The target is a pentapeptide repeat-containing protein from Nostoc: MQGAIFINADLQYTYFCEANLQDAVLFEANLKYTYFSRSNLQGADLHGAELEKAELQEANLSRANMQRIILNKANLLLANLSDINLQEAQLRNTNLQGANLQRADMQNADLYEANLKNADLRTANLQRTSLVYAKLQGADLTGVQNLEIYQIEMAFGDRTTILPDYLEYPKHWQ

The starting binder is a nanobody (VHH) of 114 residues: DVQLQESGGGLVQAGGSLRLSCAASGSTLSSYNVGWWRQAPGKEREFVARIAYGGRIALADSVKGRFTISIDSAENTLALQMNRLKPEDTAVYYCFARDGVYYWGQGTQVTVSS

Predicted complex (target, then binder):
Amino acid sequence: MQGAIFINADLQYTYFCEANLQDAVLFEANLKYTYFSRSNLQGADLHGAELEKAELQEANLSRANMQRIILNKANLLLANLSDINLQEAQLRNTNLQGANLQRADMQNADLYEANLKNADLRTANLQRTSLVYAKLQGADLTGVQNLEIYQIEMAFGDRTTILPDYLEYPKHWQ
Amino acid sequence: DVQLQESGGGLVQAGGSLRLSCAASGSTLSSYNVGWWRQAPGKEREFVARIAYGGRIALADSVKGRFTISIDSAENTLALQMNRLKPEDTAVYYCFARDGVYYWGQGTQVTVSS
């Protein structure tokens, strides 16, 4: 299924576990409840797709286009999201534990209540990203771009969270 | 590429201790974020402990005060000292090395009996 075309397709509840969907064209598809565990979605175009409650554990999404994607409540445990475009994405209540988000473009993304424990966010762009009630314990934010203190004051972090050099730890982080 | 081999798993009674070891070859562990995840039957993998590049340690809340993670640079090994073991610690323990992409060991079984 490499390079497959599913523009605007209704693919709810479809099983793509371990599938090769590299460079697939999935933009604006309905993928709610779809099973992508350990699939290869490298370089796929998913912009504007709906992936609420999709299962993406350990999927490879590196370099994918996920601009304006809806991923609310999806499971991305240990997924590879390096170099991904997540501009304006909705990621509310998403499980991103241990995920690789290095160099991700997350400008204007909404991570309300997302679980980012132990995620690798090194050099990601977090300009205007909402992190309200996000879990950041163990996350690595070394070199993140455009992160301001107000974005993390309502987040759940602690001394295991690695902040970029230009930010002080919020005083309530233990 | 780094290759990882765990050892030290086994059967232990509750309250006991085990020391897991993870030997690395092909690359130096100090070049990676390294640690342990575990997986009990029917459950997703869960984080246990890691040493980030630069030495900062994180432990899961469930193991704080009981588990200690360390690197032996001379031996190129990662260790997990597990004390005061509980039945809830029963799982396959996977050592990992990460520089973005995860390199995983094959896993070692830890079984804690009542």

The site spreads across the target's loops. At one end, target L77 and L78 form a hydrophobic patch covered by the binder's framework. In the middle, CDR3 meets target G98, N100, N118 and R122, and at the other end CDR2 meets target G138, T160, I162 and Y169. Numbering is sequential along each chain and follows no antibody scheme.

All structures and outcomes here come from a structure prediction model, and no binding has been measured. Each design applies one or two swaps to the parent sequence, the best binder predicted up to that point.

## Design 1: S31→N

Binder S31, in CDR1, has no lasting contact with the target. The S31→N variant is predicted to bind neither more strongly nor more weakly than the parent sequence, which is kept. Asparagine also stays clear of the target, which probably explains the indifference.

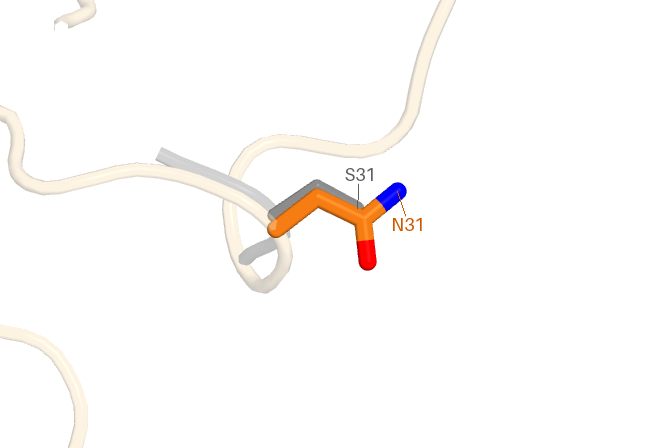
S31→N is shown with the old side chain gray and the new one orange; target residues, blue in close-ups, are too distant to appear here. Each close-up shows one of several predicted models, with close polar atoms joined by dashes; only those that persist from model to model count as bonds in the text.

## Design 2: R50→L

In CDR2, R50 hydrogen-bonds to the backbone of target G138 and T160. The R50→L variant is a far weaker predicted binder than the parent sequence. The model cannot place it reliably, plausibly because leucine has neither the reach nor the hydrogen-bond donors of arginine.

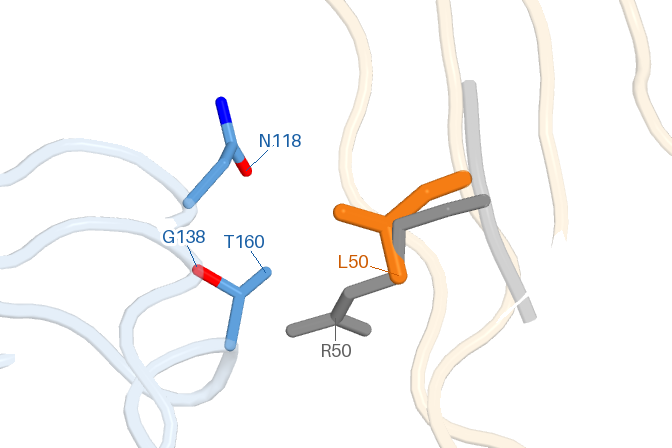
R50→L is shown with target N118, G138 and T160.

## Design 3: N33→Y + R98→P

N33 in CDR1 grazes target R122 and D140, while R98 in CDR3 hydrogen-bonds to the backbone of target G98 and N118. The computed verdict on N33→Y + R98→P is strongly destabilizing for binding. No dependable complex emerges. Proline cannot donate arginine's hydrogen bonds and may distort the loop, but the effects of the two swaps cannot be separated.

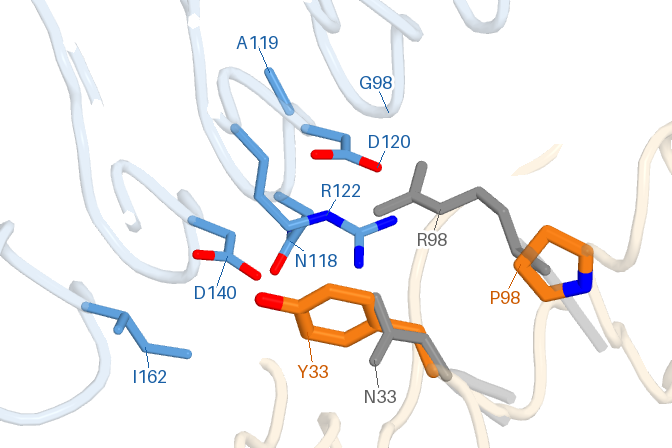
N33→Y + R98→P is laid onto the earlier design's pose, near target G98, N118, R122 and D140.

## Design 4: R98→P + Y102→D

The same replacement of the backbone-binding R98 is paired with a swap at CDR3 Y102, which rests against target L78 and G98 and hydrogen-bonds to the G98 backbone. Set beside the parent sequence, R98→P + Y102→D is predicted to be much the weaker binder. Its placement is again uncertain. The shared proline is a suspect, although a carboxylate beside the leucine patch could also be costly.

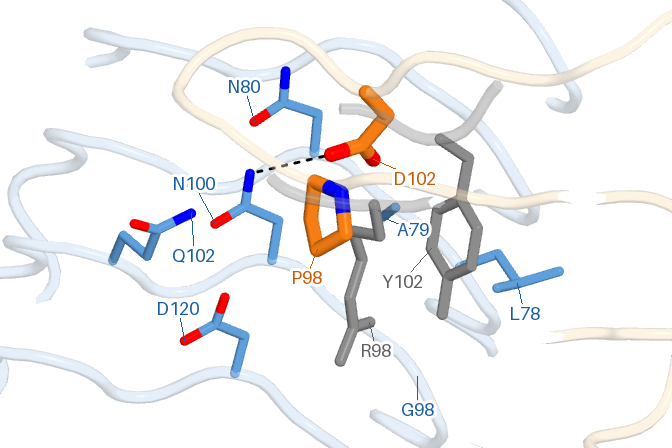
R98→P + Y102→D is shown with target residues including L78, G98, N100 and D120.

## Design 5: A52→K + D99→L

A52 in CDR2 brushes target I162, and D99 in CDR3 forms a salt bridge with target R122. The A52→K + D99→L variant is expected to bind far more weakly than the parent sequence. It has no well-defined position on the target. Lysine may crowd target I162 and leucine cannot form the salt bridge, so either or both could be responsible.

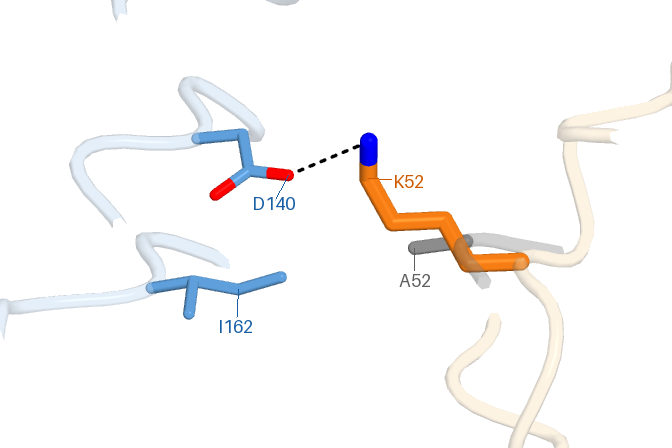
A52→K is shown with target D140 and I162.

## Design 6: R98→K

R98→K keeps the positive charge of the binder residue that bonds to the backbone of target G98 and N118. The swap is computed to destabilize binding greatly. Lysine lies against target D120 without either hydrogen bond. Binder D99 loses its salt bridge, although binder R56 gains a bond to the target R159 backbone. Charge alone seems insufficient, suggesting a need for arginine's flat guanidinium group and its several donors.

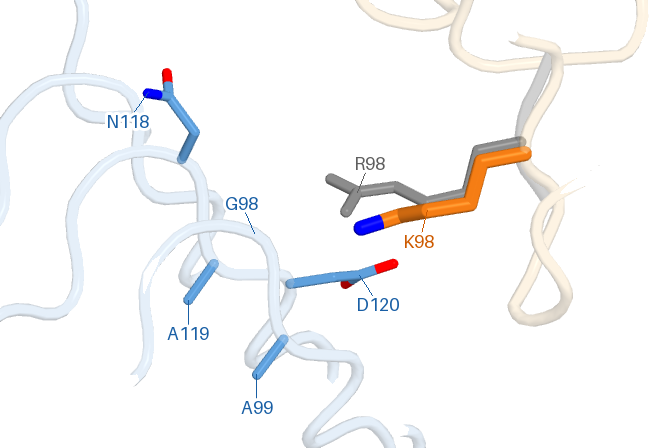
R98→K is shown with target residues including G98, N118 and D120.

## Design 7: D99→S

Here only binder D99, the salt-bridge partner of target R122, changes. Built from the parent sequence, D99→S is the weaker binder in the prediction. Serine makes only glancing contact with target Q102 and R122, and the loss of a negative charge near that arginine is a likely cause.

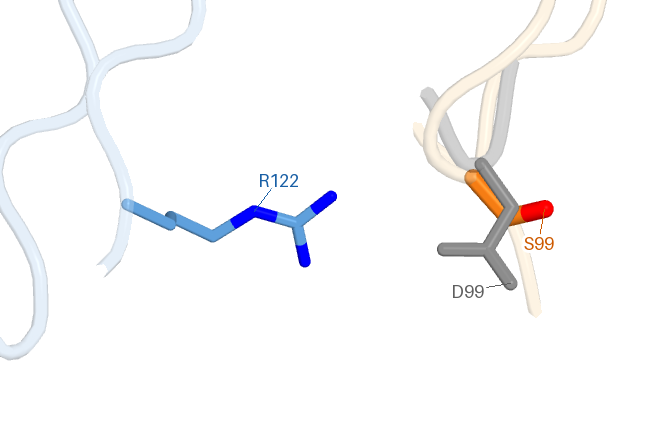
D99→S is shown with target R122.

## Design 8: G100→R

G100 in CDR3 hydrogen-bonds through its backbone to target N100. The G100→R variant is modelled as a weaker binder than the parent sequence. The backbone bond survives, but the new side chain approaches target R103. Binder R98 gains a salt bridge with target D120, while binder D99 trades its own for a backbone bond to target Q102. Repulsion from target R103 may outweigh the gains.

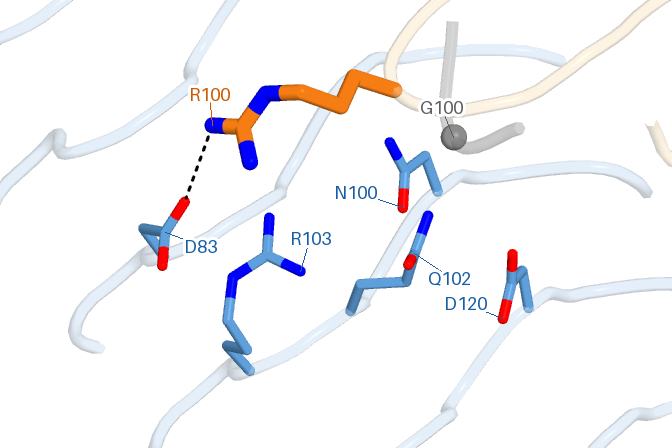
G100→R is shown with target residues including N100, Q102 and R103.

## Design 9: I57→V

I57 in CDR2 only skims target T160. The predicted verdict on I57→V is neutral for binding, and the swap is not retained. Valine makes the same marginal contact, so the extra carbon of isoleucine appears to contribute little.

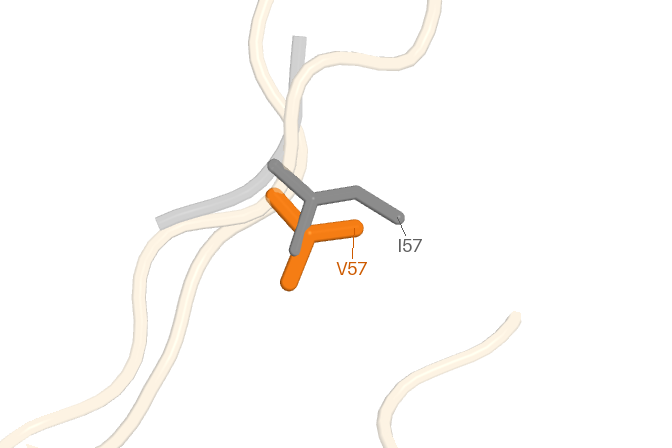
I57→V is shown with no target residue near enough to draw.

## Design 10: Y102→W

Y102→W enlarges the binder's aromatic ring beside target L78 and G98. Of variant and parent sequence, the variant is by far the weaker predicted binder. The model finds no trustworthy arrangement for it, perhaps because the bulkier indole does not fit.

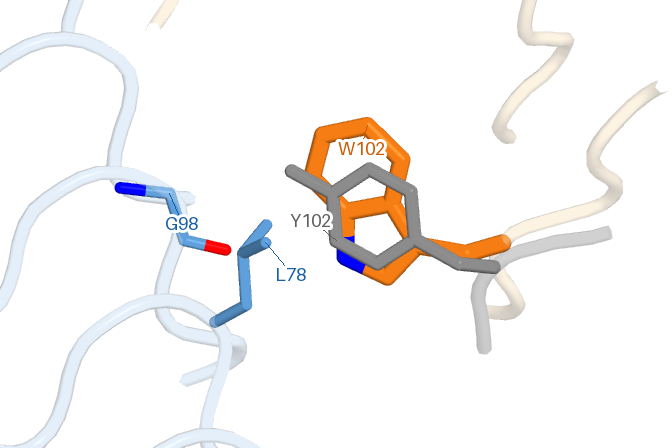
Y102→W is shown with target L78 and G98.

## Design 11: Y102→T

Y102→T puts a small polar side chain in place of the same ring against target L78 and G98. In computed binding, the variant is about level with the parent sequence, which stays in place.

Threonine makes no sustained target contact. Binder W37 loses contact with target Q97, R98 its bond to target N118, and D99 its salt bridge. In exchange, binder N33 bonds to target D140 and R98 settles against target D120. These shifts may offset one another, and the ring appears dispensable.

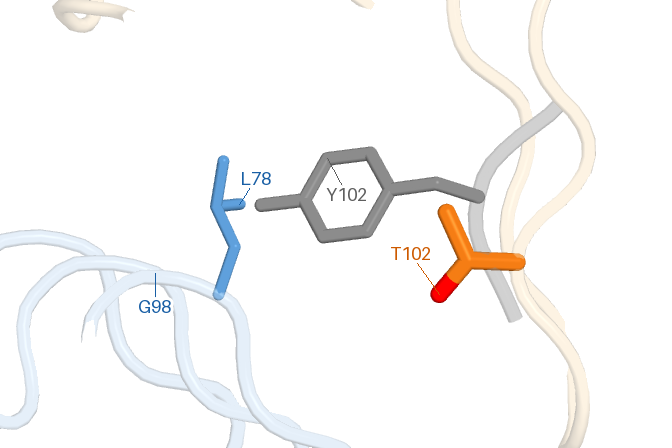
Y102→T is shown with target L78 and G98.

## Design 12: R98→W

R98→W puts an aromatic side chain where the binder bonds to the backbone of target G98 and N118. It is predicted to be severely destabilizing for binding. No reliable complex results, suggesting that bulk cannot substitute for arginine's charge and hydrogen-bond geometry.

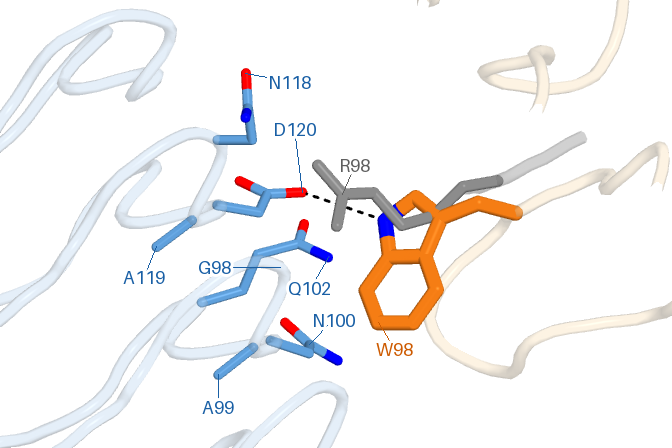
R98→W is shown with target residues including G98, N100, N118 and D120.

## Design 13: S30→T + Y102→N

S30 in CDR1 has no persistent target contact, whereas binder Y102 lies on target L78 and G98. The S30→T + Y102→N variant is predicted to be the stronger binder and becomes the parent sequence.

T30 remains off the interface, and N102 just reaches target L78. Binder R98 now leans on target N100 and gives up its bond to target N118, while binder W37 loses contact with target L77 and Q97. A smaller residue at 102 may let CDR3 settle better, but threonine there brings no predicted gain, and neither swap is tested alone. The contacts do not clearly explain the improvement.

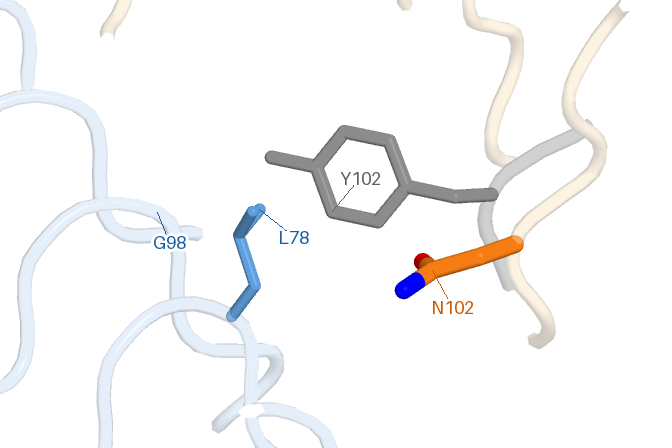
Y102→N is shown with target L78 and G98.

## Design 14: N33→R

In the new parent sequence, binder N33 hydrogen-bonds to target D140. The N33→R variant is expected to be a far weaker binder than that parent. Its position cannot be established. Although arginine might pair with D140, it may be too long for the space or be repelled by nearby target R122.

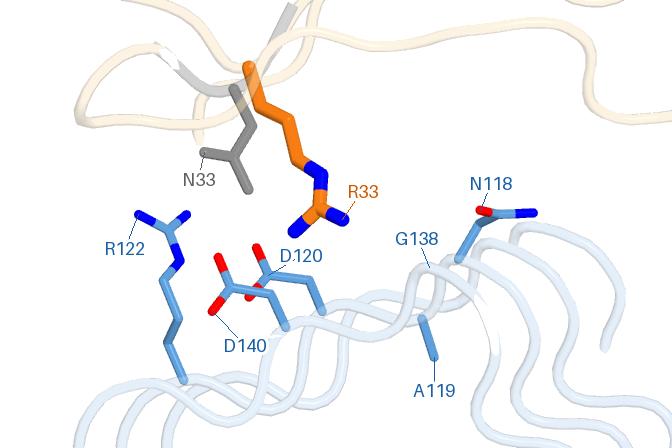
N33→R is shown with target residues including D120, R122 and D140.

## Design 15: R98→Q

Binder R98 now bonds to the target G98 backbone, lies against target N100 and D120, and forms a salt bridge with the latter. The modelled verdict on R98→Q is a large destabilization of binding. The variant has no convincing placement. Glutamine can donate hydrogen bonds but is shorter and neutral, so this position probably needs reach, charge and donors together.

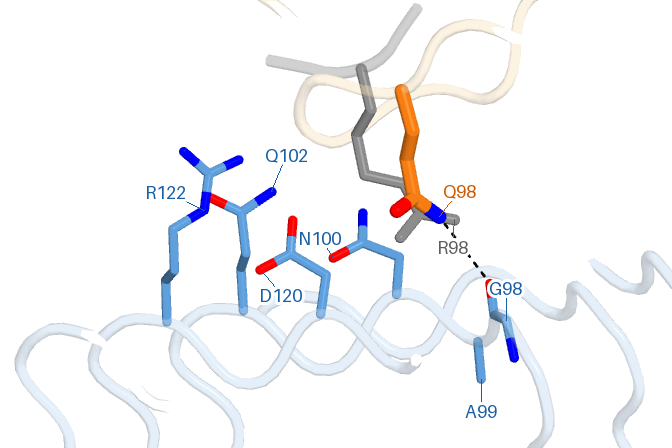
R98→Q is shown with target residues including G98, N100 and D120.

## Design 16: N33→H

N33→H replaces the binder amide that bonds to target D140 with an imidazole. Compared with the parent sequence, the variant is the stronger predicted binder, and the swap is carried forward. Histidine only lightly contacts target R122 and D140, so the contacts leave the gain unexplained. A compact, mostly neutral ring may suit this spot between opposite charges better than arginine does.

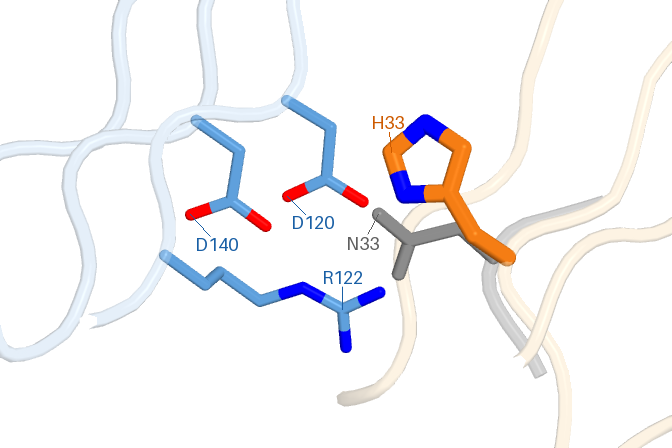
N33→H is shown with target D120, R122 and D140.

## Design 17: G100→T

G100→T adds a small branched side chain where the binder's backbone bonds to target N100. The variant is computed to bind more strongly than the parent sequence and replaces it. The same bond persists, with no new contact to explain the gain. Threonine may stiffen CDR3 without bringing a positive charge toward target R103, as arginine does.

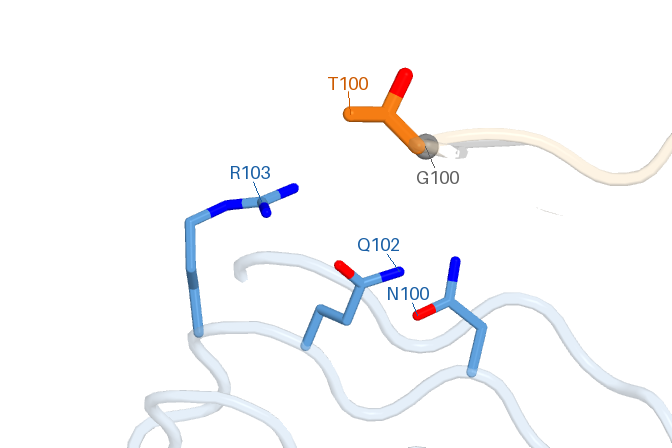
G100→T is shown with target N100, Q102 and R103.

## What the target favors

The best design carries S30→T + N33→H + G100→T + Y102→N: DVQLQESGGGLVQAGGSLRLSCAASGSTLTSYHVGWWRQAPGKEREFVARIAYGGRIALADSVKGRFTISIDSAENTLALQMNRLKPEDTAVYYCFARDTVNYWGQGTQVTVSS

It is predicted to bind far better than the starting nanobody, and its interface is modelled with confidence.

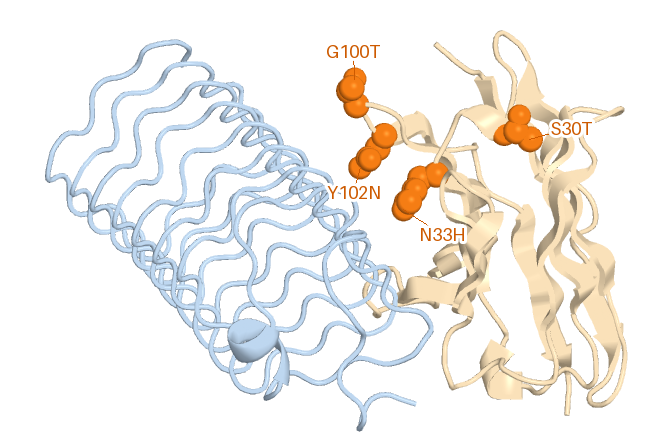
The final complex is shown with the target pale blue, the binder pale orange and the side chains that differ from the start as orange spheres.

The predictions favor arginines that reach the target's exposed backbone. Binder R98 bonds to target G98 and pairs with D120, and lysine, glutamine and tryptophan all fall far short. Binder R50 bonds to target G138 and T160, and leucine cannot replace it. Binder W37, E44, R45 and W104 cover the target's leucine patch, and R56 engages target R159, I162 and Y169, although no swap tests these positions.

Around this core, the predictions favor compact polar side chains on the binder: histidine at 33, which finally rests on target D140, threonine at 100, and asparagine at 102, tested only alongside T30. Aspartate is preferred to serine at 99, though in the final complex it bonds through its backbone to target Q102 and lacks the original salt bridge. Conservative swaps at 31 and 57 matter little. Predicted binding is best served by leaving R50 and R98 intact and avoiding arginine at 33 or 100 and tryptophan at 102.